# Shaping a minibinder against LexA

The surface this binder covers on LexA, the repressor of the bacterial SOS response, consists of a strand near the C terminus, neighboring strands and several loops. The binder is a 94-residue miniprotein. All structures and changes in binding described here are computed, not measured.

Target sequence: MTISRRLTEKLRTKGWSEGELSRRSGVPQPTINRIMSGESQSPRRPNVEKLAKALTVSPEWLLFGGPLDSNVEPGPAMKGRVPLISWVQAGDWSSQAEVRSHMNPEDWLPCPVSHGPRSYALRVRGESMYNPNGRQSFREGDLIYVDPDRRAINGSLVVVKIDGSQESTFKKLIIEGDERYLKALNPAWPNPIIPMDETVTICGVAIFKGEPL

Starting binder: MSAFEKILKFLEEEGIEYEILEEKEKYVDVAIIDGGIVLEFAVEKISDDELTIESYQNGRFRGEALNVSLDDAISFIEFVYDEFLEEIERRRRQ

At the start, the binder's strand 5 pairs with the target's strand through backbone hydrogen bonds, Glu64 to Lys209 and Leu66 to Ile207. Phe76 and Phe79, on the binder's helix 2, rest against the target's Pro112. The binder's Glu44 and Arg60 form salt bridges with the target's Arg135 and Glu211, respectively.

Each variant is built from and compared with the reference, the best design up to that point. Replacements are always in the binder, and residues numbered above 94 belong to the target.

## The paired strand and its neighbors

What happens when R62H and G63D are made together on strand 5?

Result: Computed binding goes down sharply, and the model cannot place the binder reliably. In the reference, Arg62 grazes Glu211, and Gly63 lies beside Phe208, Lys209 and Gly210. An aspartate may be hard to fit so close to the target's strand, though either replacement could be responsible.

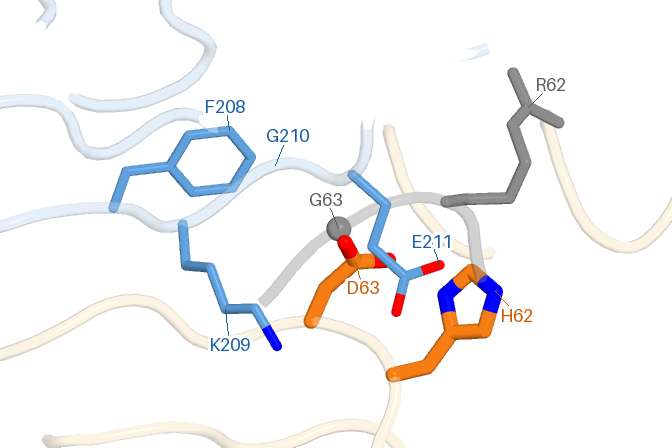
G63D and R62H near the target's Phe208 to Glu211, with old side chains in gray, new ones in orange and target residues in blue. Each close-up shows one of several predicted models, with close polar atoms joined by dashes; the description keeps to bonds found in a majority of the models.

How does the same stretch respond to F61Q, R62Y and G63W?

Result: This is a large predicted loss, again without a dependable pose. Glutamine removes the ring that lay against Lys209 and Glu211, tyrosine removes a positive charge, and tryptophan adds great bulk where glycine had no side chain. Crowding is plausible but untested on its own here.

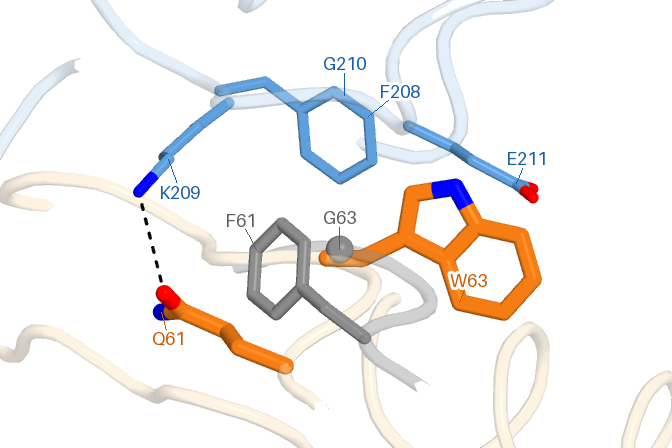
G63W and F61Q beside the target's Phe208, Lys209, Gly210 and Glu211.

What follows from L66F on strand 5 with F84L on helix 2?

Result: The variant outperforms the starting design in silico and becomes the reference. Phe66 keeps the backbone bond to Ile207 and, while giving up Ala206, reaches Phe138 and Leu157. The binder's Ala65 now meets Phe208, and Phe61 leaves Glu211. Position 84 has no lasting target contact either way, so a ring filling the hydrophobic patch is the likelier cause, though it is not isolated.

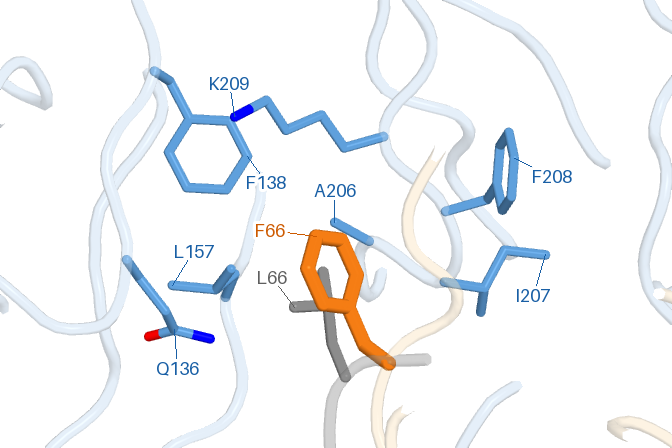
L66F among the target's Phe138, Leu157 and Ala206 to Lys209.

What does E50L do on strand 4?

Result: Predicted binding is much stronger, and Leu50 is carried into the new reference. Both glutamate and leucine only brush Ile153, so local contacts do not explain the gain. The binder does shift, and Asp72 on helix 2 now lies against Val113 and hydrogen bonds to Ser114, including its backbone. The benefit may come through this repositioning.

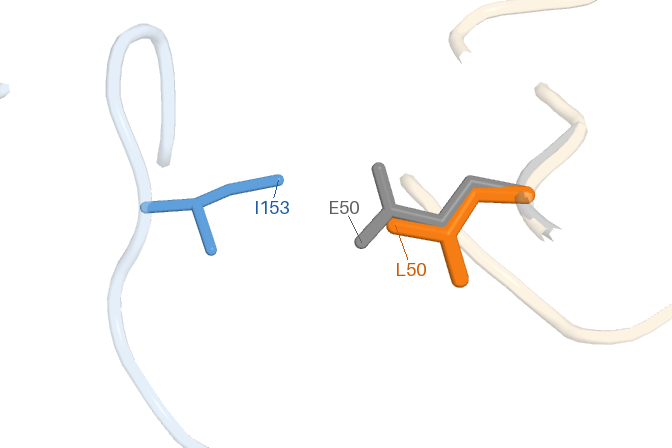
E50L near the target's Ile153, with the old binder overlaid on the new pose.

What is the effect of G63A alone?

Result: The calculation strongly disfavors it. Ala63 presses on Phe208, which glycine only skirted, and Glu83 gains a contact with Leu213. However, Ala65 loses Phe208, and both Arg60 and Arg62 lose the salt bridges they make to Glu211 in the reference. Even a methyl group seems to disturb the fit of the paired strands.

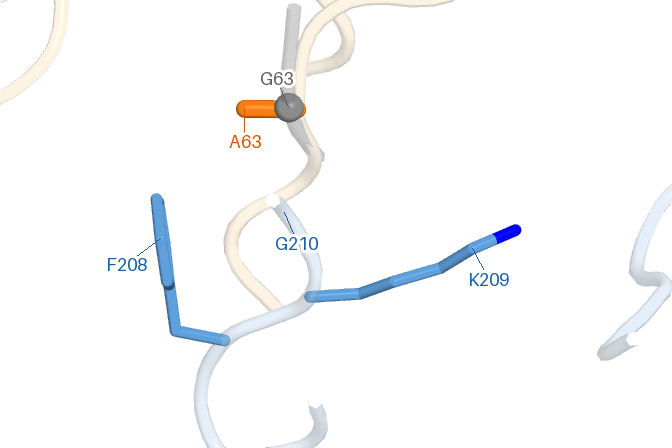
G63A beside the target's Phe208, Lys209 and Gly210.

How do R62I and F66Y fare together?

Result: Computed binding goes down. Tyr66 keeps the packing and backbone bond of Phe66, but uncharged Ile62 cannot pair with Glu211. The binder shifts, and Arg60 loses its bridge too. Lost charge pairing is a likely cause, although a hydroxyl in a hydrophobic patch may also carry a cost.

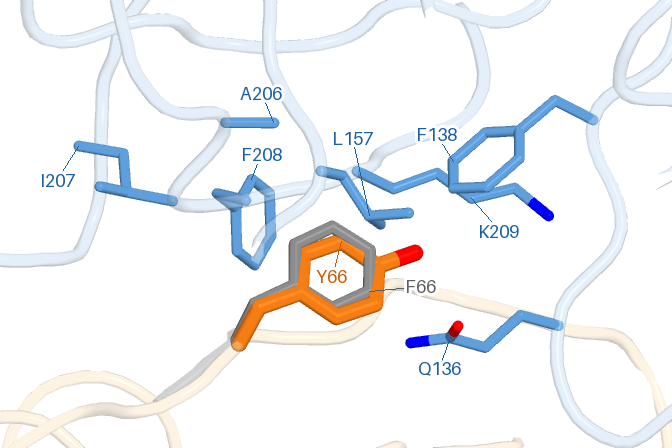
F66Y among the target's Gln136, Phe138, Leu157 and Ala206 to Lys209.

## Where strand 5 and helix 2 meet the target

What comes of combining R60Q and A65I?

Result: The variant underperforms badly in silico. Ile65 touches Val113 instead of Phe208, and the binder moves. Gln60 makes no steady contact, both salt bridges to Glu211 disappear, and Asp72 loses Val113 and the Ser114 backbone. New contacts from Arg62 and Glu83 to Leu213 evidently do not compensate.

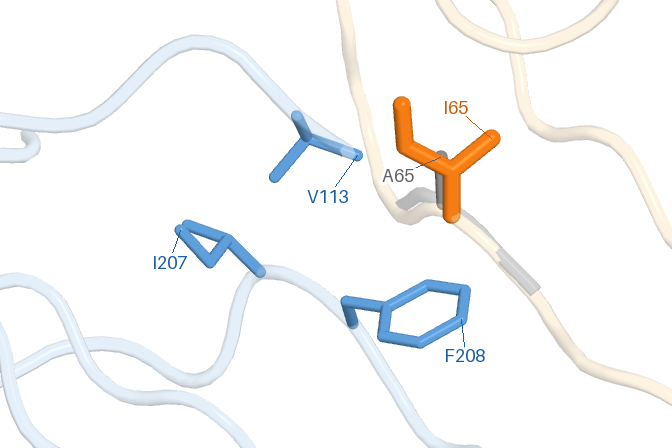
A65I near the target's Val113, Ile207 and Phe208, with the old binder overlaid on the new pose.

And what does A65L do by itself?

Result: Predicted binding is far weaker. Leu65 keeps Phe208 and adds Val113, but the pose changes and Asp72 loses its hold on Val113 and Ser114. The larger side chain probably wedges helix 2 away from this loop, so one added contact comes at the expense of others.

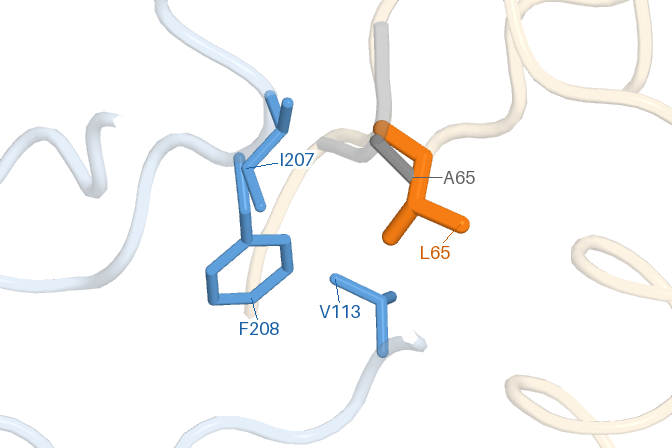
A65L with the target's Val113, Ile207 and Phe208.

What happens with A65K, D72L and S75D?

Result: The predicted loss is large, and no trustworthy pose emerges. Lysine brings length and charge to the spot by Phe208, leucine lacks the side-chain oxygens that Asp72 offers Ser114, and Asp75 adds charge near Pro112. Any of these could contribute.

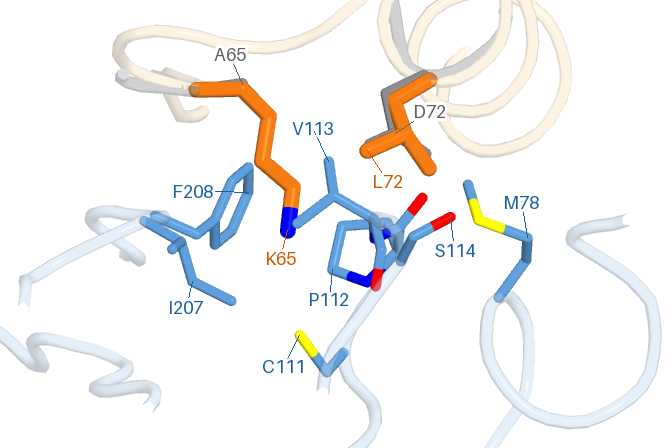
D72L and A65K near the target's Val113, Ser114 and Phe208, with the variant overlaid on the earlier pose.

## The charged rim and the hydrophobic patch

How does the design respond to E44D on strand 3 with R62K and E64M on strand 5?

Result: Computed binding goes up, and all three replacements enter the reference. Asp44 preserves the salt bridge to Arg135, and Met64 the backbone bond to Lys209. Lys62 still bridges to Glu211 and now also lies against it, which may help, although no replacement can be credited alone. The gain comes despite the binder's Glu83 approaching the like-charged Glu211.

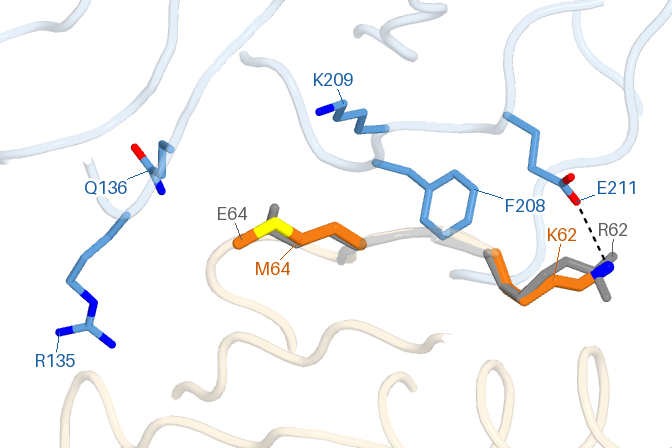
E64M and R62K with the target's Arg135, Gln136, Lys209 and Glu211.

What is the outcome of F66M and V68Y on strand 5 with F76Y on helix 2?

Result: The variant is heavily disfavored by the calculation. Met66 gains Ala206 but loses Gln136 and Lys209, and Tyr76 trades Pro112 for Val113. Tyr68 reaches Arg150, Ile153 and Val205 and hydrogen bonds to the Ala206 backbone. The binder shifts, parting Lys62 from Glu211 and Asp72 from Val113. The new contacts apparently matter less than those displaced.

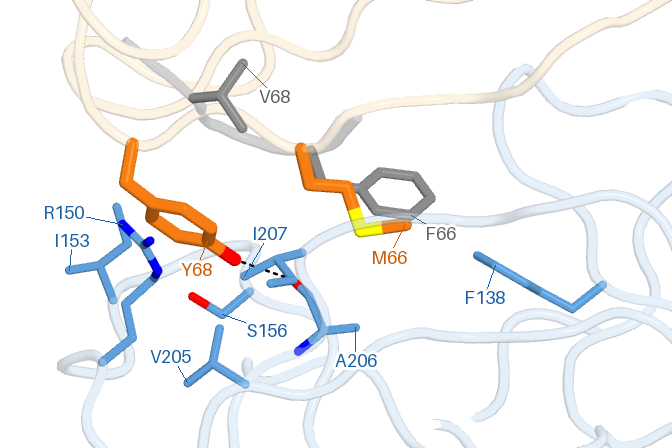
F66M and V68Y near the target's Phe138, Arg150, Ile153 and Val205 to Ile207.

What do L50F, F61V and M64F do together?

Result: Predicted binding falls steeply, and the binder's placement becomes uncertain. Valine removes the ring lying on Lys209, while new rings appear near Ile153 and within the strand pairing. Without a reliable structure, these effects cannot be separated.

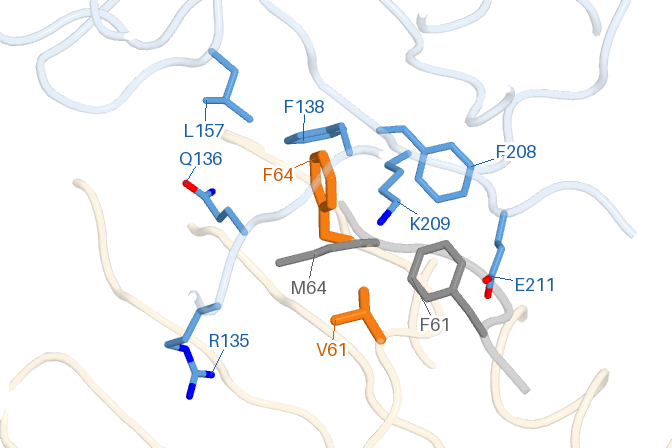
M64F and F61V near the target's Arg135, Phe138, Lys209 and Glu211.

How do D44Y and S75D affect the design?

Result: They bring a large predicted loss, with no convincing pose. Tyrosine cannot form the salt bridge that Asp44 makes with Arg135, and aspartate puts a charge where Ser75 only skims Pro112. The lost bridge is a reasonable suspect, but S75D also appeared in an earlier variant that lost its pose.

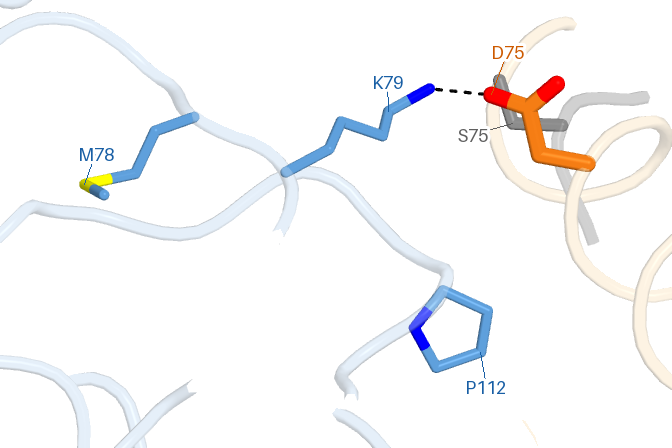
S75D near the target's Met78, Lys79 and Pro112.

What follows from F61Y with K62L?

Result: Computed binding goes down a long way. Tyr61 lies on Lys209 as phenylalanine did, but Leu62 has no charge and only grazes Gly210 and Glu211. Ala65 also loses Phe208. Together with the R62I variant, this suggests that a positive charge suits position 62.

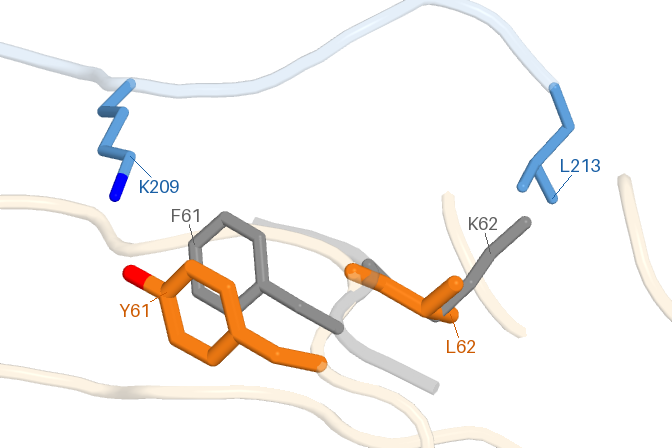
F61Y and K62L with the target's Lys209 and Leu213, the old binder overlaid on the new pose.

What if F61Y is paired with D72H instead?

Result: This variant falls far behind the reference in silico and has no well-defined pose. Histidine may fit poorly where the compact Asp72 hydrogen bonds to Ser114. Since F61Y is shared with the previous variant, its hydroxyl cannot be ruled out.

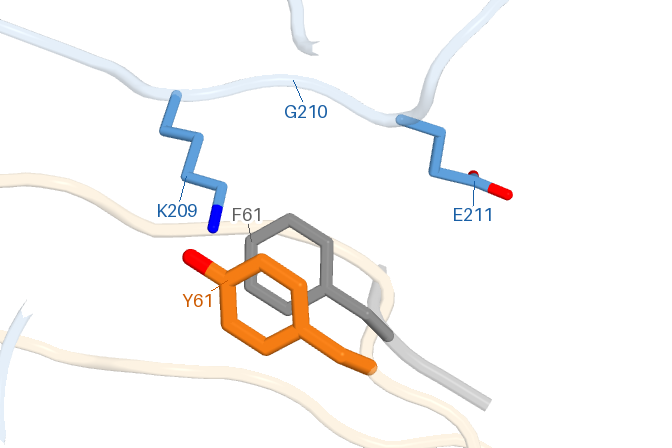
F61Y near the target's Lys209, Gly210 and Glu211, with the variant overlaid on the earlier pose.

## Along strand 5 and helix 2

What is the effect of R60A, F61Y and F66Y?

Result: Predicted binding is much weaker. Arg60 only brushes Glu211 in this reference, and Tyr61 retains Lys209. Tyr66, however, leaves Gln136, Phe138, Phe208 and Lys209 and hydrogen bonds to the backbone of Gly155 and Ser156. The binder shifts, and packing by Lys62, Ala65 and Phe76 is lost in part or in full. The hydroxyl may draw the ring aside, though it did not in the earlier F66Y variant.

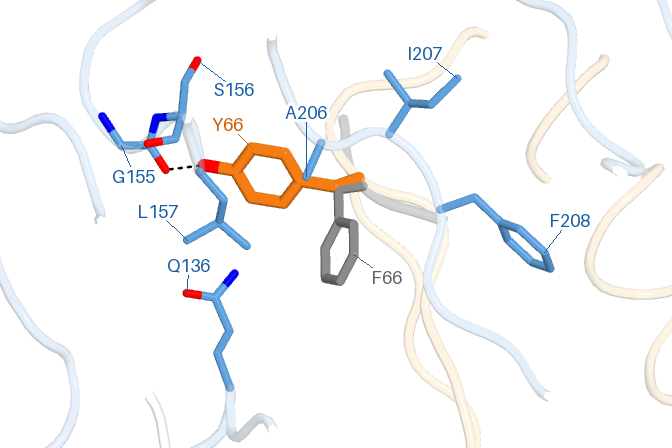
F66Y with the target's Gly155, Ser156, Leu157 and Ile207.

How does R60P with F76M compare?

Result: The calculation disfavors it by a wide margin. Met76 keeps Phe208 but loses Pro112, and Ala65 comes off Phe208. A flexible chain may cover proline less well than a flat ring does. Pro60 has no steady target contact and, lacking a backbone NH, could distort strand 5.

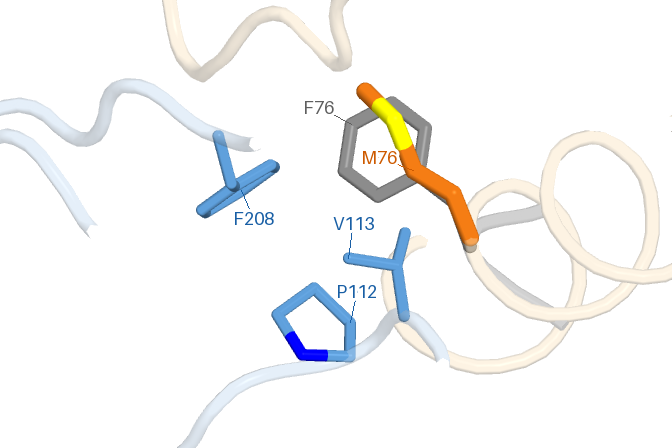
F76M with the target's Pro112, Val113 and Phe208.

What happens with N67D on strand 5 and F79P on helix 2?

Result: Computed binding drops sharply, and the model finds no dependable arrangement. Asn67 only lightly touches Arg150, Ile153 and Ser156, whereas Phe79 covers Pro110 and Pro112. Proline removes that ring and tends to break helices, making it the likelier, though unproven, cause.

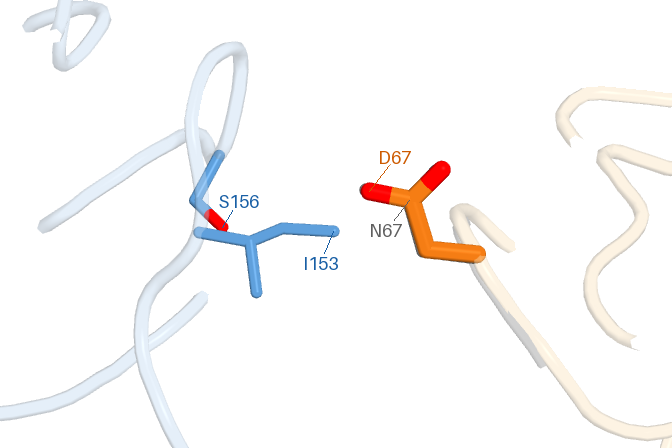
N67D near the target's Ile153 and Ser156, with the variant overlaid on the earlier pose.

## What the target wants from a binder

The best design carries E44D, E50L, R62K, E64M, L66F and F84L. Its predicted binding is far stronger than that of the starting design, and its interface is modelled with confidence.

Final binder: MSAFEKILKFLEEEGIEYEILEEKEKYVDVAIIDGGIVLEFAVDKISDDLLTIESYQNGRFKGMAFNVSLDDAISFIEFVYDELLEEIERRRRQ

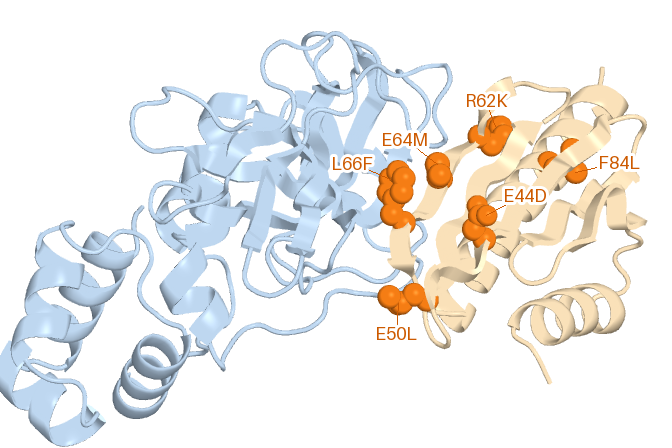
The whole final complex, with the target in pale blue, the binder in pale orange and side chains that differ from the start as orange spheres.

The predictions favor a binder strand paired with the target's Ile207 and Lys209 through the backbone of positions 66 and 64. They favor phenylalanine at 66, against Phe138 and Leu157, and very small residues near Phe208: glycine at 63 and alanine at 65. Leucine at 50 is preferred over glutamate, apparently through its effect on the pose.

Other preferences are inferred from combined replacements. Phenylalanines at 76 and 79 cover the patch around Pro112, another at 61 lies on Lys209, and Asp72 hydrogen bonds to Ser114. At the rim, an acid at 44 meets Arg135 and a positive residue at 62 meets Glu211.

The calculations argue against adding bulk at 63 or 65 and, less directly, against removing these charges, swapping the interface phenylalanines for tyrosine or non-aromatic residues, or putting proline into strand 5 or helix 2.